# Mutating a nanobody against a DUF1428 domain-containing protein

The target is a DUF1428 domain-containing protein from Bdellovibrionota, possibly one domain of it.

Target sequence: MGKYLDICIQPVPKKNVADYRKTTKIVGQLLIKHGALSSSDYVADDKNATSLSFPKKIKTKSNEVLIVAMAEFKSATHRQQVFNKMLKDPRMVKLDMEPAWMDTDRALFGGFKLLVKVK

Starting nanobody, numbered sequentially along the chain: EVQLVESGGGLVQAGGSLRLSCAASGFDVRKGGMGWYRQAPGKQRVVVASIFSRRFIFYANSVKGRFTISRDNAKNTVYLQMNSLKPEDTAVYYCARYDVVNDELEESWGQGTQVTVSS

Backbone model:
């Protein structure tokens, strides 16, 4: 069970979701290969968005979807070890991680320690 | 020809700040991974910070919260902003690039720039 969660939330143009999916699948495979406990991406589907919602706070445009990428690790130290190994993986080095369609200024990133888990 | 030229090192008092620059030529700093390493006297070279994208940025625990790695794509340059410097940050700092040649990882290094932090 992971005790550390890494999250990336970013808007992706609807026309580029297929490109995003292809890249994030490879990234997810590399995370798992190098020891992450899980990797998954979700598309926002909040039909009752308010001014405090993620899509509104990030200012997601009508031609965009908001995507969250999540990865679990044993600890913050373990996440560092995984990232260090990915730095030296040729498949990671070859990826275009910031393609022209990506608006990195609106991307949000964070790491979180497990506070409580309920079965 | 790939070249990495570090600058911005020097002598600074504890608590001070420095900004290191790594001017790259012969490749695009967006391609592959870029990093900063340091080597203290009598120690092996260790990673300080690495950047593949705004999502995948790594910091060594010893510098997290104090150092910031960034890229300026227009100038083809990578930076290391070093704040709250401590005497234990004294080292030669090297810019590094990771690329893939014939399916193998290759590392390119600059000449290094000395950072000395006095108490």
């Amino acid at each position: 069970m992971g005790k550390y969660l890494d999250i990336c939330i970013q808007p992706v143009p609807k026309k580029n979701v297929a490109d995003y999916r292809k890249t994030t699948k490879i990234v997810g495979q590399l995370l798992i290969k190098h020891g992450a406990l899980s990797s998954s991406d979700y598309v926002a589907d909040d039909k009752n968005a308010t001014s405090l919602s993620f899509p509104k706070k990030i200012k997601t445009k009508s031609n965009e979807v908001l995507i969250v990428a999540m990865a679990e690790f044993k600890s913050a130290t373990h996440r560092q070890q995984v990232f260090n190994k990915m730095l030296k993986d040729p498949r990671m080095v070859k990826l275009d991680m910031e393609p022209a369609w990506m608006d990195t200024d609106r991307a949000l990133f964070g790491g979180f320690k497990l506070l409580v888990k309920v079965k | 020809e790939v070249q990495l030229v570090e600058s911005g090192g020097g002598l600074v008092q504890a608590g001070g700040s420095l900004r290191l620059s790594c001017a790259a030529s012969g490749f695009d700093v967006r391609k592959g991974g870029m990093g900063w390493y340091r080597q203290a006297p009598g120690k092996q070279r260790v990673v300080v910070a690495s950047i593949f994208s705004r999502r995948f940025i790594f910091y060594a625990n010893s510098v997290k919260g104090r150092f910031t790695i960034s890229r300026d794509n227009a100038k083809n340059t990578v930076y290391l902003q070093m704040n709250s410097l401590k005497p234990e940050d004294t080292a030669v700092y090297y810019c590094a690039r990771y690329d893939v040649v014939n399916d193998e990882l290759e590392e390119s290094w600059g000449q290094g720039t000395q950072v000395t932090v006095s108490s």

All structures and binding outcomes here are computer predictions, not measurements.

Mutant 1. R54K, in CDR2 of the starting nanobody, raises predicted affinity. Like the arginine, Lys54 hydrogen-bonds through its backbone to target Glu98, lies against Thr104 and Phe109, and forms a salt bridge with Asp105. It keeps a hydrogen bond to Thr104, though the bond to that residue's backbone is lost. Both side chains are long and positive, and the contacts do not explain the gain. This mutant becomes the reference, the design on which new mutations are made and against which they are judged.

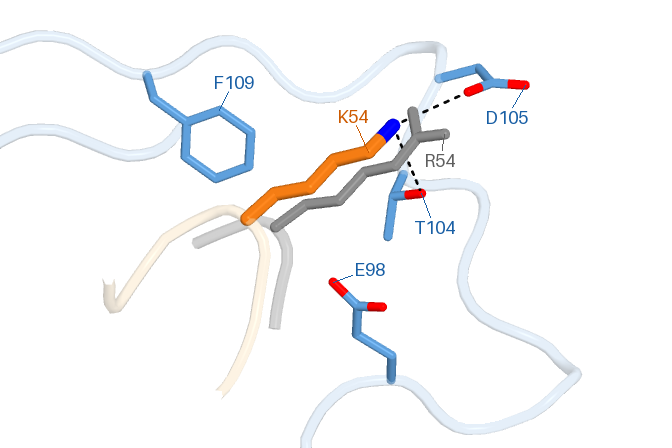
R54K, with the old side chain in gray, the new one in orange, and target Glu98, Thr104, Asp105 and Phe109 in blue. In every panel, a dashed line is a polar contact in that particular model; the discussion ignores those that don't recur across predictions.

Mutant 2. R30K in CDR1 and R55E in CDR2 together give a far poorer predicted binder. In the reference, Arg30 only grazes target Glu98, while Arg55 rests on target Cys8 and Phe109. The mutant cannot be placed reliably on the target, so its contacts are unknown. Reversing a charge near target Asp6 is chemically the harsher change, but the two mutations are not tested apart.

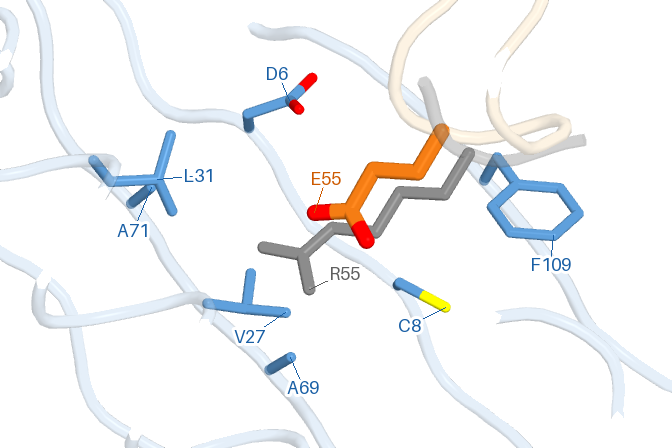
R55E, overlaid on the reference pose, with target Asp6, Cys8 and Phe109.

Mutant 3. With R55I, F56I and Y59L, all in CDR2, predicted affinity falls sharply. Ile55 still reaches target Phe109 but loses Cys8. Phe56 sits among the target's hydrophobic Val27, Phe83, Met86, Met92 and Met97, whereas Ile56 finds no stable contact. Position 59 gives up its backbone hydrogen bond to target Gln80, and binder Lys54 comes away from Phe109. Emptying the hydrophobic site is a plausible cost, though it is one of several.

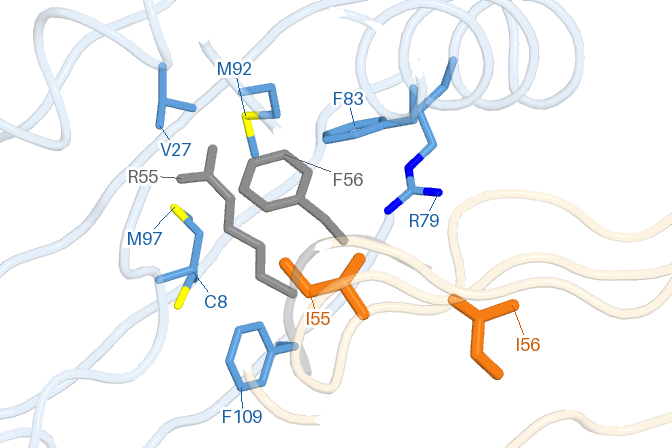
R55I and F56I beside target Cys8, Val27, Phe83, Met92, Met97 and Phe109.

Mutant 4. G32M in CDR1, with R55Y and I57N in CDR2, comes out far behind in the prediction. Beforehand, Gly32 and Ile57 just brush target Val93 and Phe83, respectively, and Arg55 meets target Cys8 and Phe109. No dependable structure of the new complex emerges. Replacing glycine can restrict a loop's shape, and tyrosine lacks arginine's charge and flexibility, but either explanation is conjecture.

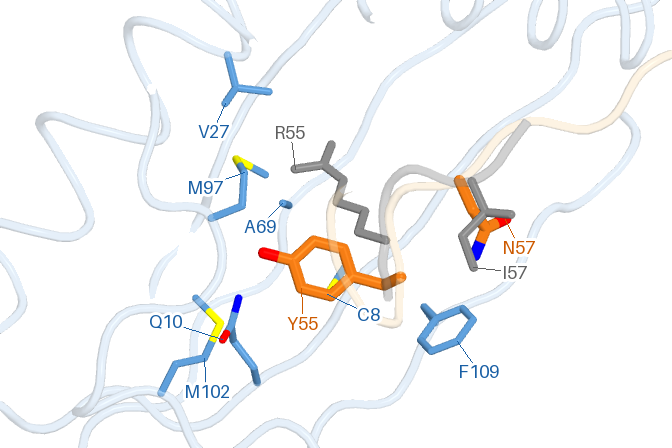
R55Y and I57N near target Cys8, Val27, Met97 and Phe109.

Mutant 5. The combination of K54W and R55M in CDR2 with D103Y in CDR3 is predicted to be strongly deleterious. Trp54 keeps the backbone bond to target Glu98 and spreads onto Cys8 and Ala107, but cannot form the salt bridge with Asp105. Met55 retains the arginine's packing partners. Tyr103 loses the aspartate's salt bridge to target Lys94 and gains nothing lasting. Wider nonpolar contact evidently does not compensate for what this set of mutations removes.

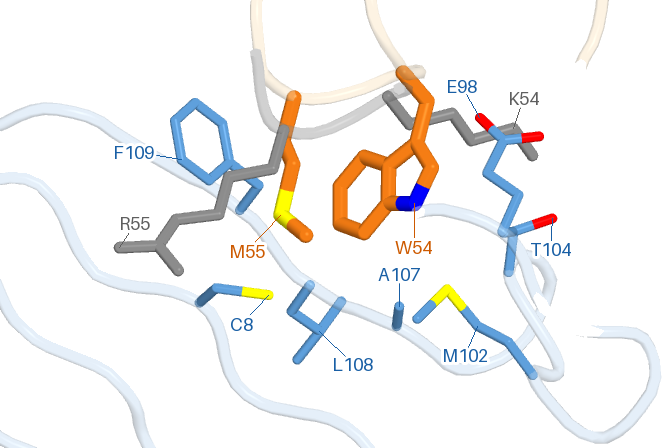
K54W and R55M with target Cys8, Glu98, Thr104, Ala107 and Phe109.

Mutant 6. When CDR2 carries I57G and F58T, predicted binding is greatly reduced. Position 57 skims target Phe83 with or without its side chain. Phe58 lies along the target helix at Gln80 and Asn84, while the smaller Thr58 touches Gln80 and Phe83. Elsewhere, binder Lys31 loses a salt bridge to target Asp96, and binder Arg55 gains one to target Asp6. A floppier loop and the missing ring could both contribute.

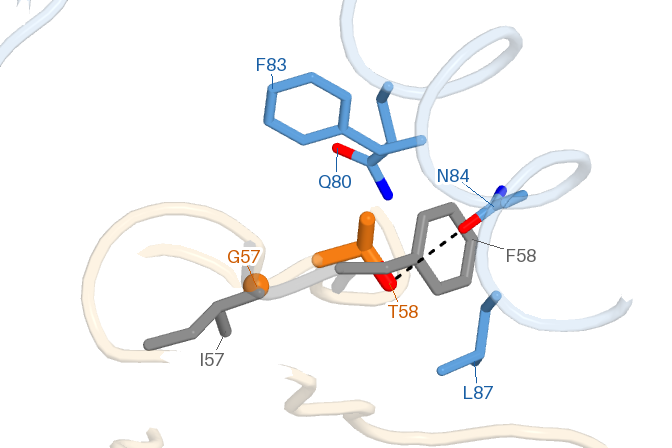
F58T and I57G alongside target Gln80, Phe83, Asn84 and Leu87.

Mutant 7. K54I and R55Q in CDR2, plus D103E in CDR3, make a much poorer predicted binder. Ile54 keeps its packing and its backbone bond to target Glu98, but loses the polar links to Thr104 and Asp105. Gln55 touches target Cys8 without reaching Phe109, and Glu103 preserves the salt bridge to target Lys94. Binder Ser50 picks up target Leu87, while binder Phe56 slips from target Met86. The loss cannot be assigned to any one mutation.

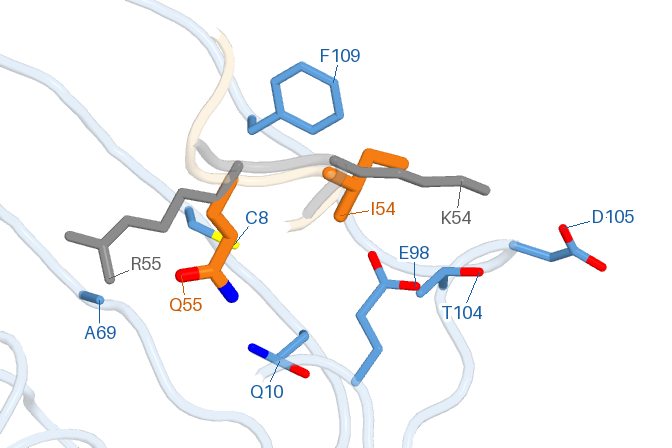
R55Q and K54I facing target Cys8, Glu98, Thr104, Asp105 and Phe109.

Mutant 8. F58T in CDR2 and D103I in CDR3 lower predicted affinity. Thr58 trades target Gln80 and Asn84 for Phe83, and the uncharged Ile103 no longer pairs with target Lys94. The changes spread: binder Lys31, Val100 and Leu105 lose their links to target Asp96, Pro90 and Lys88, respectively. Both mutants containing F58T fall behind, which suggests that a broad ring suits this helix surface, although neither isolates it.

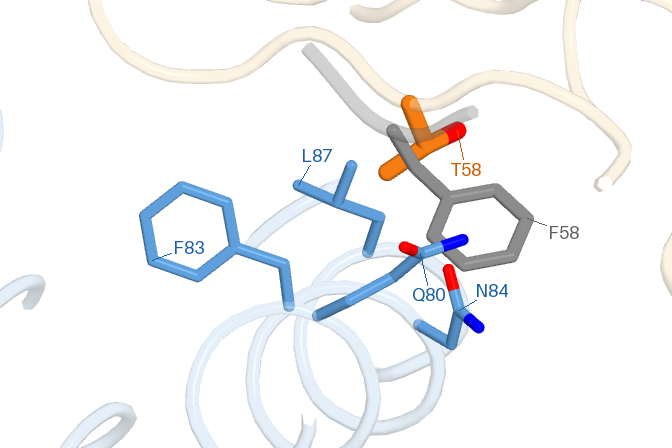
F58T with target Gln80, Phe83, Asn84 and Leu87.

Mutant 9. S53M, alone in CDR2, is predicted to be deleterious. Ser53 sits against target Glu98. Methionine keeps that contact and adds target Met97, while binder Arg55 gains a salt bridge to target Asp6. These additions do not account for the decline. The larger side chain may crowd the loop or suit its acidic neighbor less well. Touching more of the target is no guarantee of a better fit.

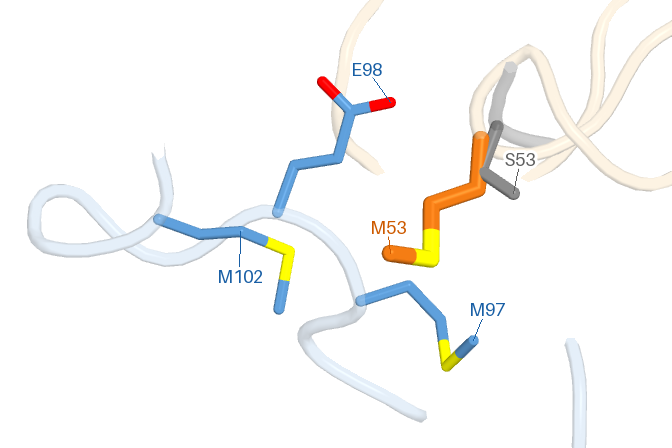
S53M next to target Met97, Glu98 and Met102.

Mutant 10. Pairing G32M in CDR1 with F56M in CDR2 reduces predicted binding severely. In the reference, Gly32 is at the edge of target Val93, and Phe56 occupies the hydrophobic cluster around target Phe83 and Met92. The mutant's placement is too uncertain to read contacts from. Flexible methionine may be a poor substitute for a flat ring, but G32M also appears in the similarly unresolved mutant 4 and could be responsible.

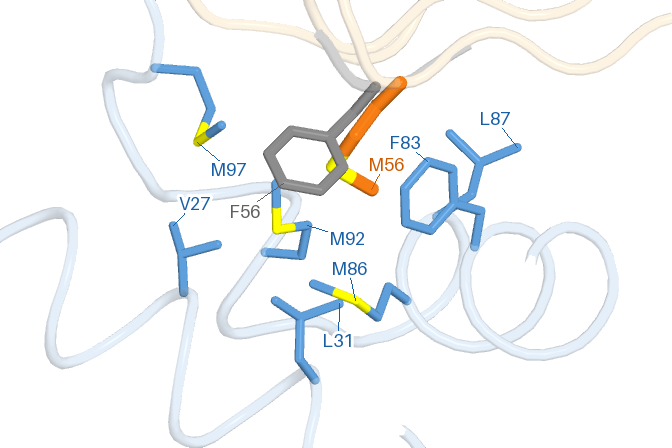
F56M among target Val27, Phe83, Met86, Met92 and Met97.

Mutant 11. K54H and F56I in CDR2, joined by Y98K in CDR3, come out well behind in the prediction. His54 hydrogen-bonds to target Gln10 and Glu98 but loses Asp105 and Phe109. Ile56 holds only target Phe83 and Met92 from the ring's former surroundings. Binder Tyr98 leans on target Val93, whereas its lysine replacement only glances off Leu87 and Val93. As in mutant 3, isoleucine seems too short for the site at 56, though its share of the loss is unknown.

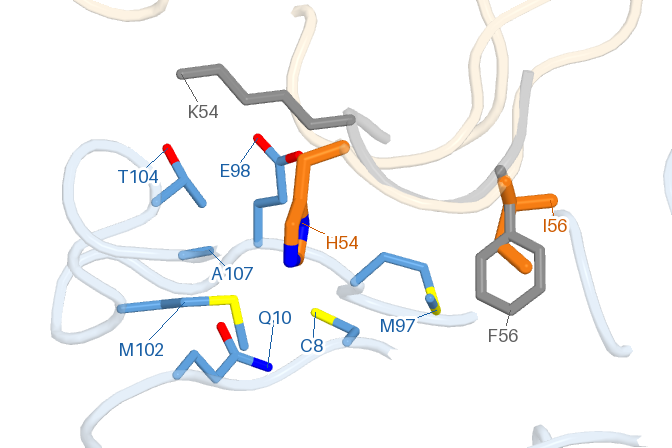
K54H and F56I near target Gln10, Met97, Glu98 and Thr104.

Mutant 12. With K54I and I57V in CDR2 and V100Y in CDR3, predicted affinity drops steeply. Ile54 retains only the backbone bond to target Glu98, and Val57 stays as marginal to target Phe83 as isoleucine is. Val100 fits against target Pro90, Val93 and Lys94, but Tyr100 loses Lys94 despite being larger. That surface may prefer a compact side chain, although the accompanying mutations leave this open.

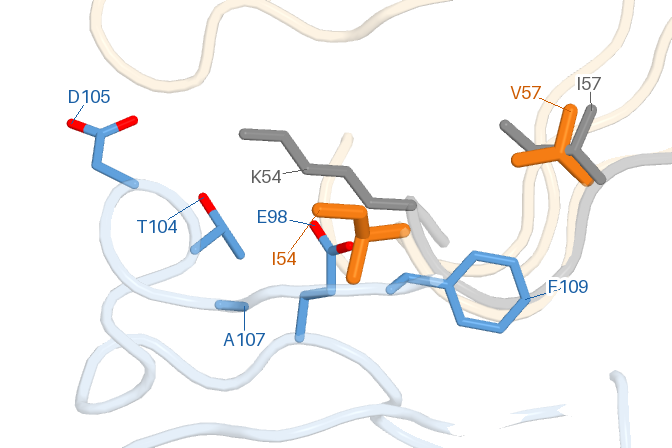
K54I and I57V with target Glu98, Thr104, Asp105 and Phe109.

Mutant 13. The single CDR3 mutation L105E yields a far poorer predicted binder. Leu105 lies against target Lys88 and Val93, while Glu105 makes no persistent contact. New hydrogen bonds from binder Lys54 and Asn73, to target Thr104 and Glu98 respectively, do not make up the difference. One might expect glutamate to pair with Lys88, but lysine also has a long hydrocarbon stem. Together with Val93, it apparently offers a surface better suited to leucine.

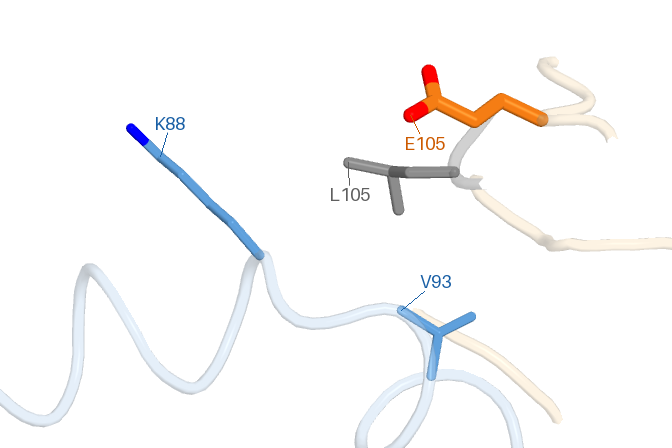
L105E beside target Lys88 and Val93.

Mutant 14. G33L in CDR1, with Y98T and D99T in CDR3, improves predicted binding. Gly33 has no regular partner, whereas Leu33 reaches target Leu87. Thr98 keeps only a faint touch of the tyrosine's contact with target Val93, and position 99 remains peripheral. Binder Leu105 adds target Pro90, and binder Lys54 bonds to the backbone of target Thr104. The new leucine pairing is an attractive explanation, but the threonines may also matter. All three mutations pass into the new reference.

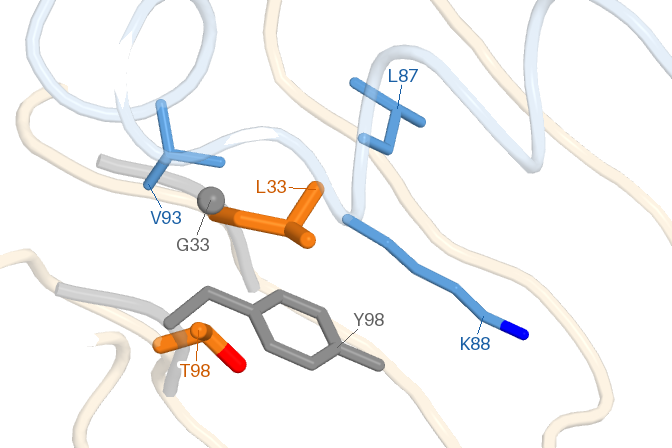
Y98T and G33L facing target Leu87, Lys88 and Val93.

Mutant 15. R55L in CDR2 is predicted to be highly deleterious. Leucine keeps the arginine's contacts with target Cys8 and Phe109 and adds Thr104 and Ala107. Binder Ser50 and Phe58 gain target Leu87, and binder Ser53 gains target Met97. However, neighboring Lys54 loses its backbone bond to target Glu98, its bond to the Thr104 backbone and its contact with Phe109. This mutant isolates position 55, and suggests that arginine helps seat the loop in a way that extra hydrophobic contact cannot replace.

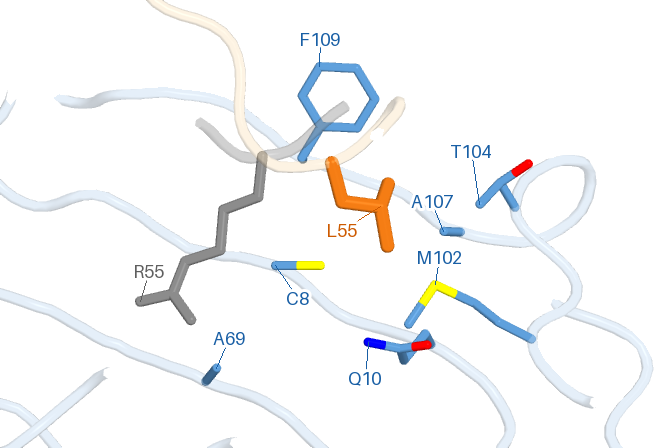
R55L with target Cys8, Thr104, Ala107 and Phe109.

Mutant 16. K54I, on its own in CDR2, leaves predicted binding essentially unchanged. Isoleucine keeps the backbone bond to target Glu98 and still touches Thr104, while the Asp105 salt bridge, the bond to the Thr104 backbone and the Phe109 contact all go. These seem to add little, perhaps because water competes for exposed polar groups. Suspicion in mutants 7 and 12 therefore shifts toward the other mutations, although those were made on an earlier reference. Lys54 stays.

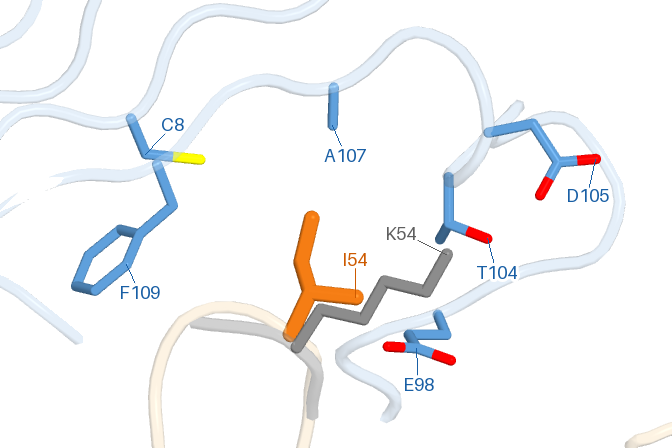
K54I near target Glu98, Thr104, Asp105 and Phe109.

Mutant 17. F52L in CDR2 and E107Y in CDR3 come out ahead in the prediction. Leu52 keeps the ring's contacts with target Leu87, Met92, Val93 and Met97, giving up only Leu95, and binder Leu33 now also reaches Val93. Position 107 has no settled contact with the target before or after. The two leucines may share the hydrophobic surface more comfortably, but an indirect effect of E107Y cannot be excluded. Both mutations are kept.

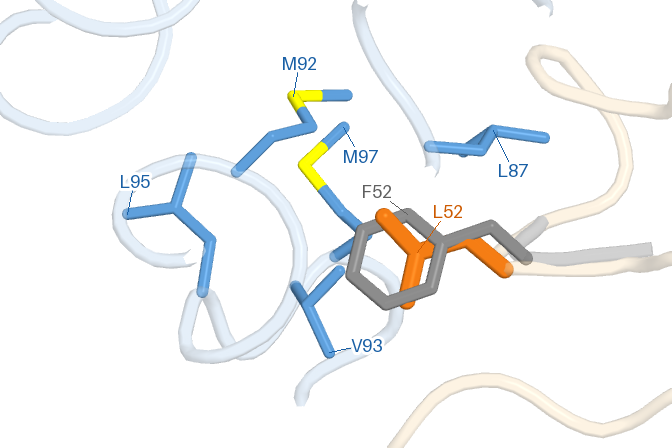
F52L among target Leu87, Met92, Val93, Leu95 and Met97.

Mutant 17 is the best design of the series. It carries G33L, F52L, R54K, Y98T, D99T and E107Y, has a confidently modelled interface, and is a far better predicted binder than the starting nanobody.

Final sequence: EVQLVESGGGLVQAGGSLRLSCAASGFDVRKGLMGWYRQAPGKQRVVVASILSKRFIFYANSVKGRFTISRDNAKNTVYLQMNSLKPEDTAVYYCARTTVVNDELEYSWGQGTQVTVSS

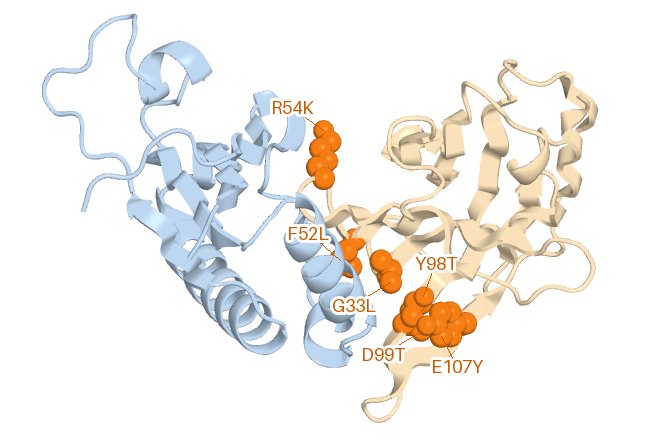
The final complex, with the target in pale blue, the binder in pale orange and side chains that differ from the start as orange spheres.

The predictions favor a binder that covers the target's hydrophobic helical surface with well-fitted nonpolar side chains. Binder Phe56 supplies an aromatic ring to target Val27, Phe83, Met86, Met92 and Met97, while leucines at 33 and 52 cover target Leu87 and Val93. From CDR3, Val100 and Leu105 meet target Pro90 and Val93, and from CDR2, Phe58 rests on target Asn84. Among these positions the evidence is firmest for Leu105, since the others change only in combinations.

Around target Glu98 and Phe109, the predictions favor arginine at binder position 55, the small serine at 53, and a backbone hydrogen bond from 54 to Glu98. The side chain at 54 has more latitude: lysine is preferred to arginine, and isoleucine does about as well as lysine. Binder Lys31 and framework Arg71 add salt bridges to target Asp96 and Glu98, though neither is tested by mutation.

The changes most clearly disfavored are replacing Arg55, placing a negative charge at binder position 105 and enlarging Ser53 to methionine. With less certainty, the predictions also argue against methionine at 32, tyrosine at 100 and removing the rings at 56 or 58.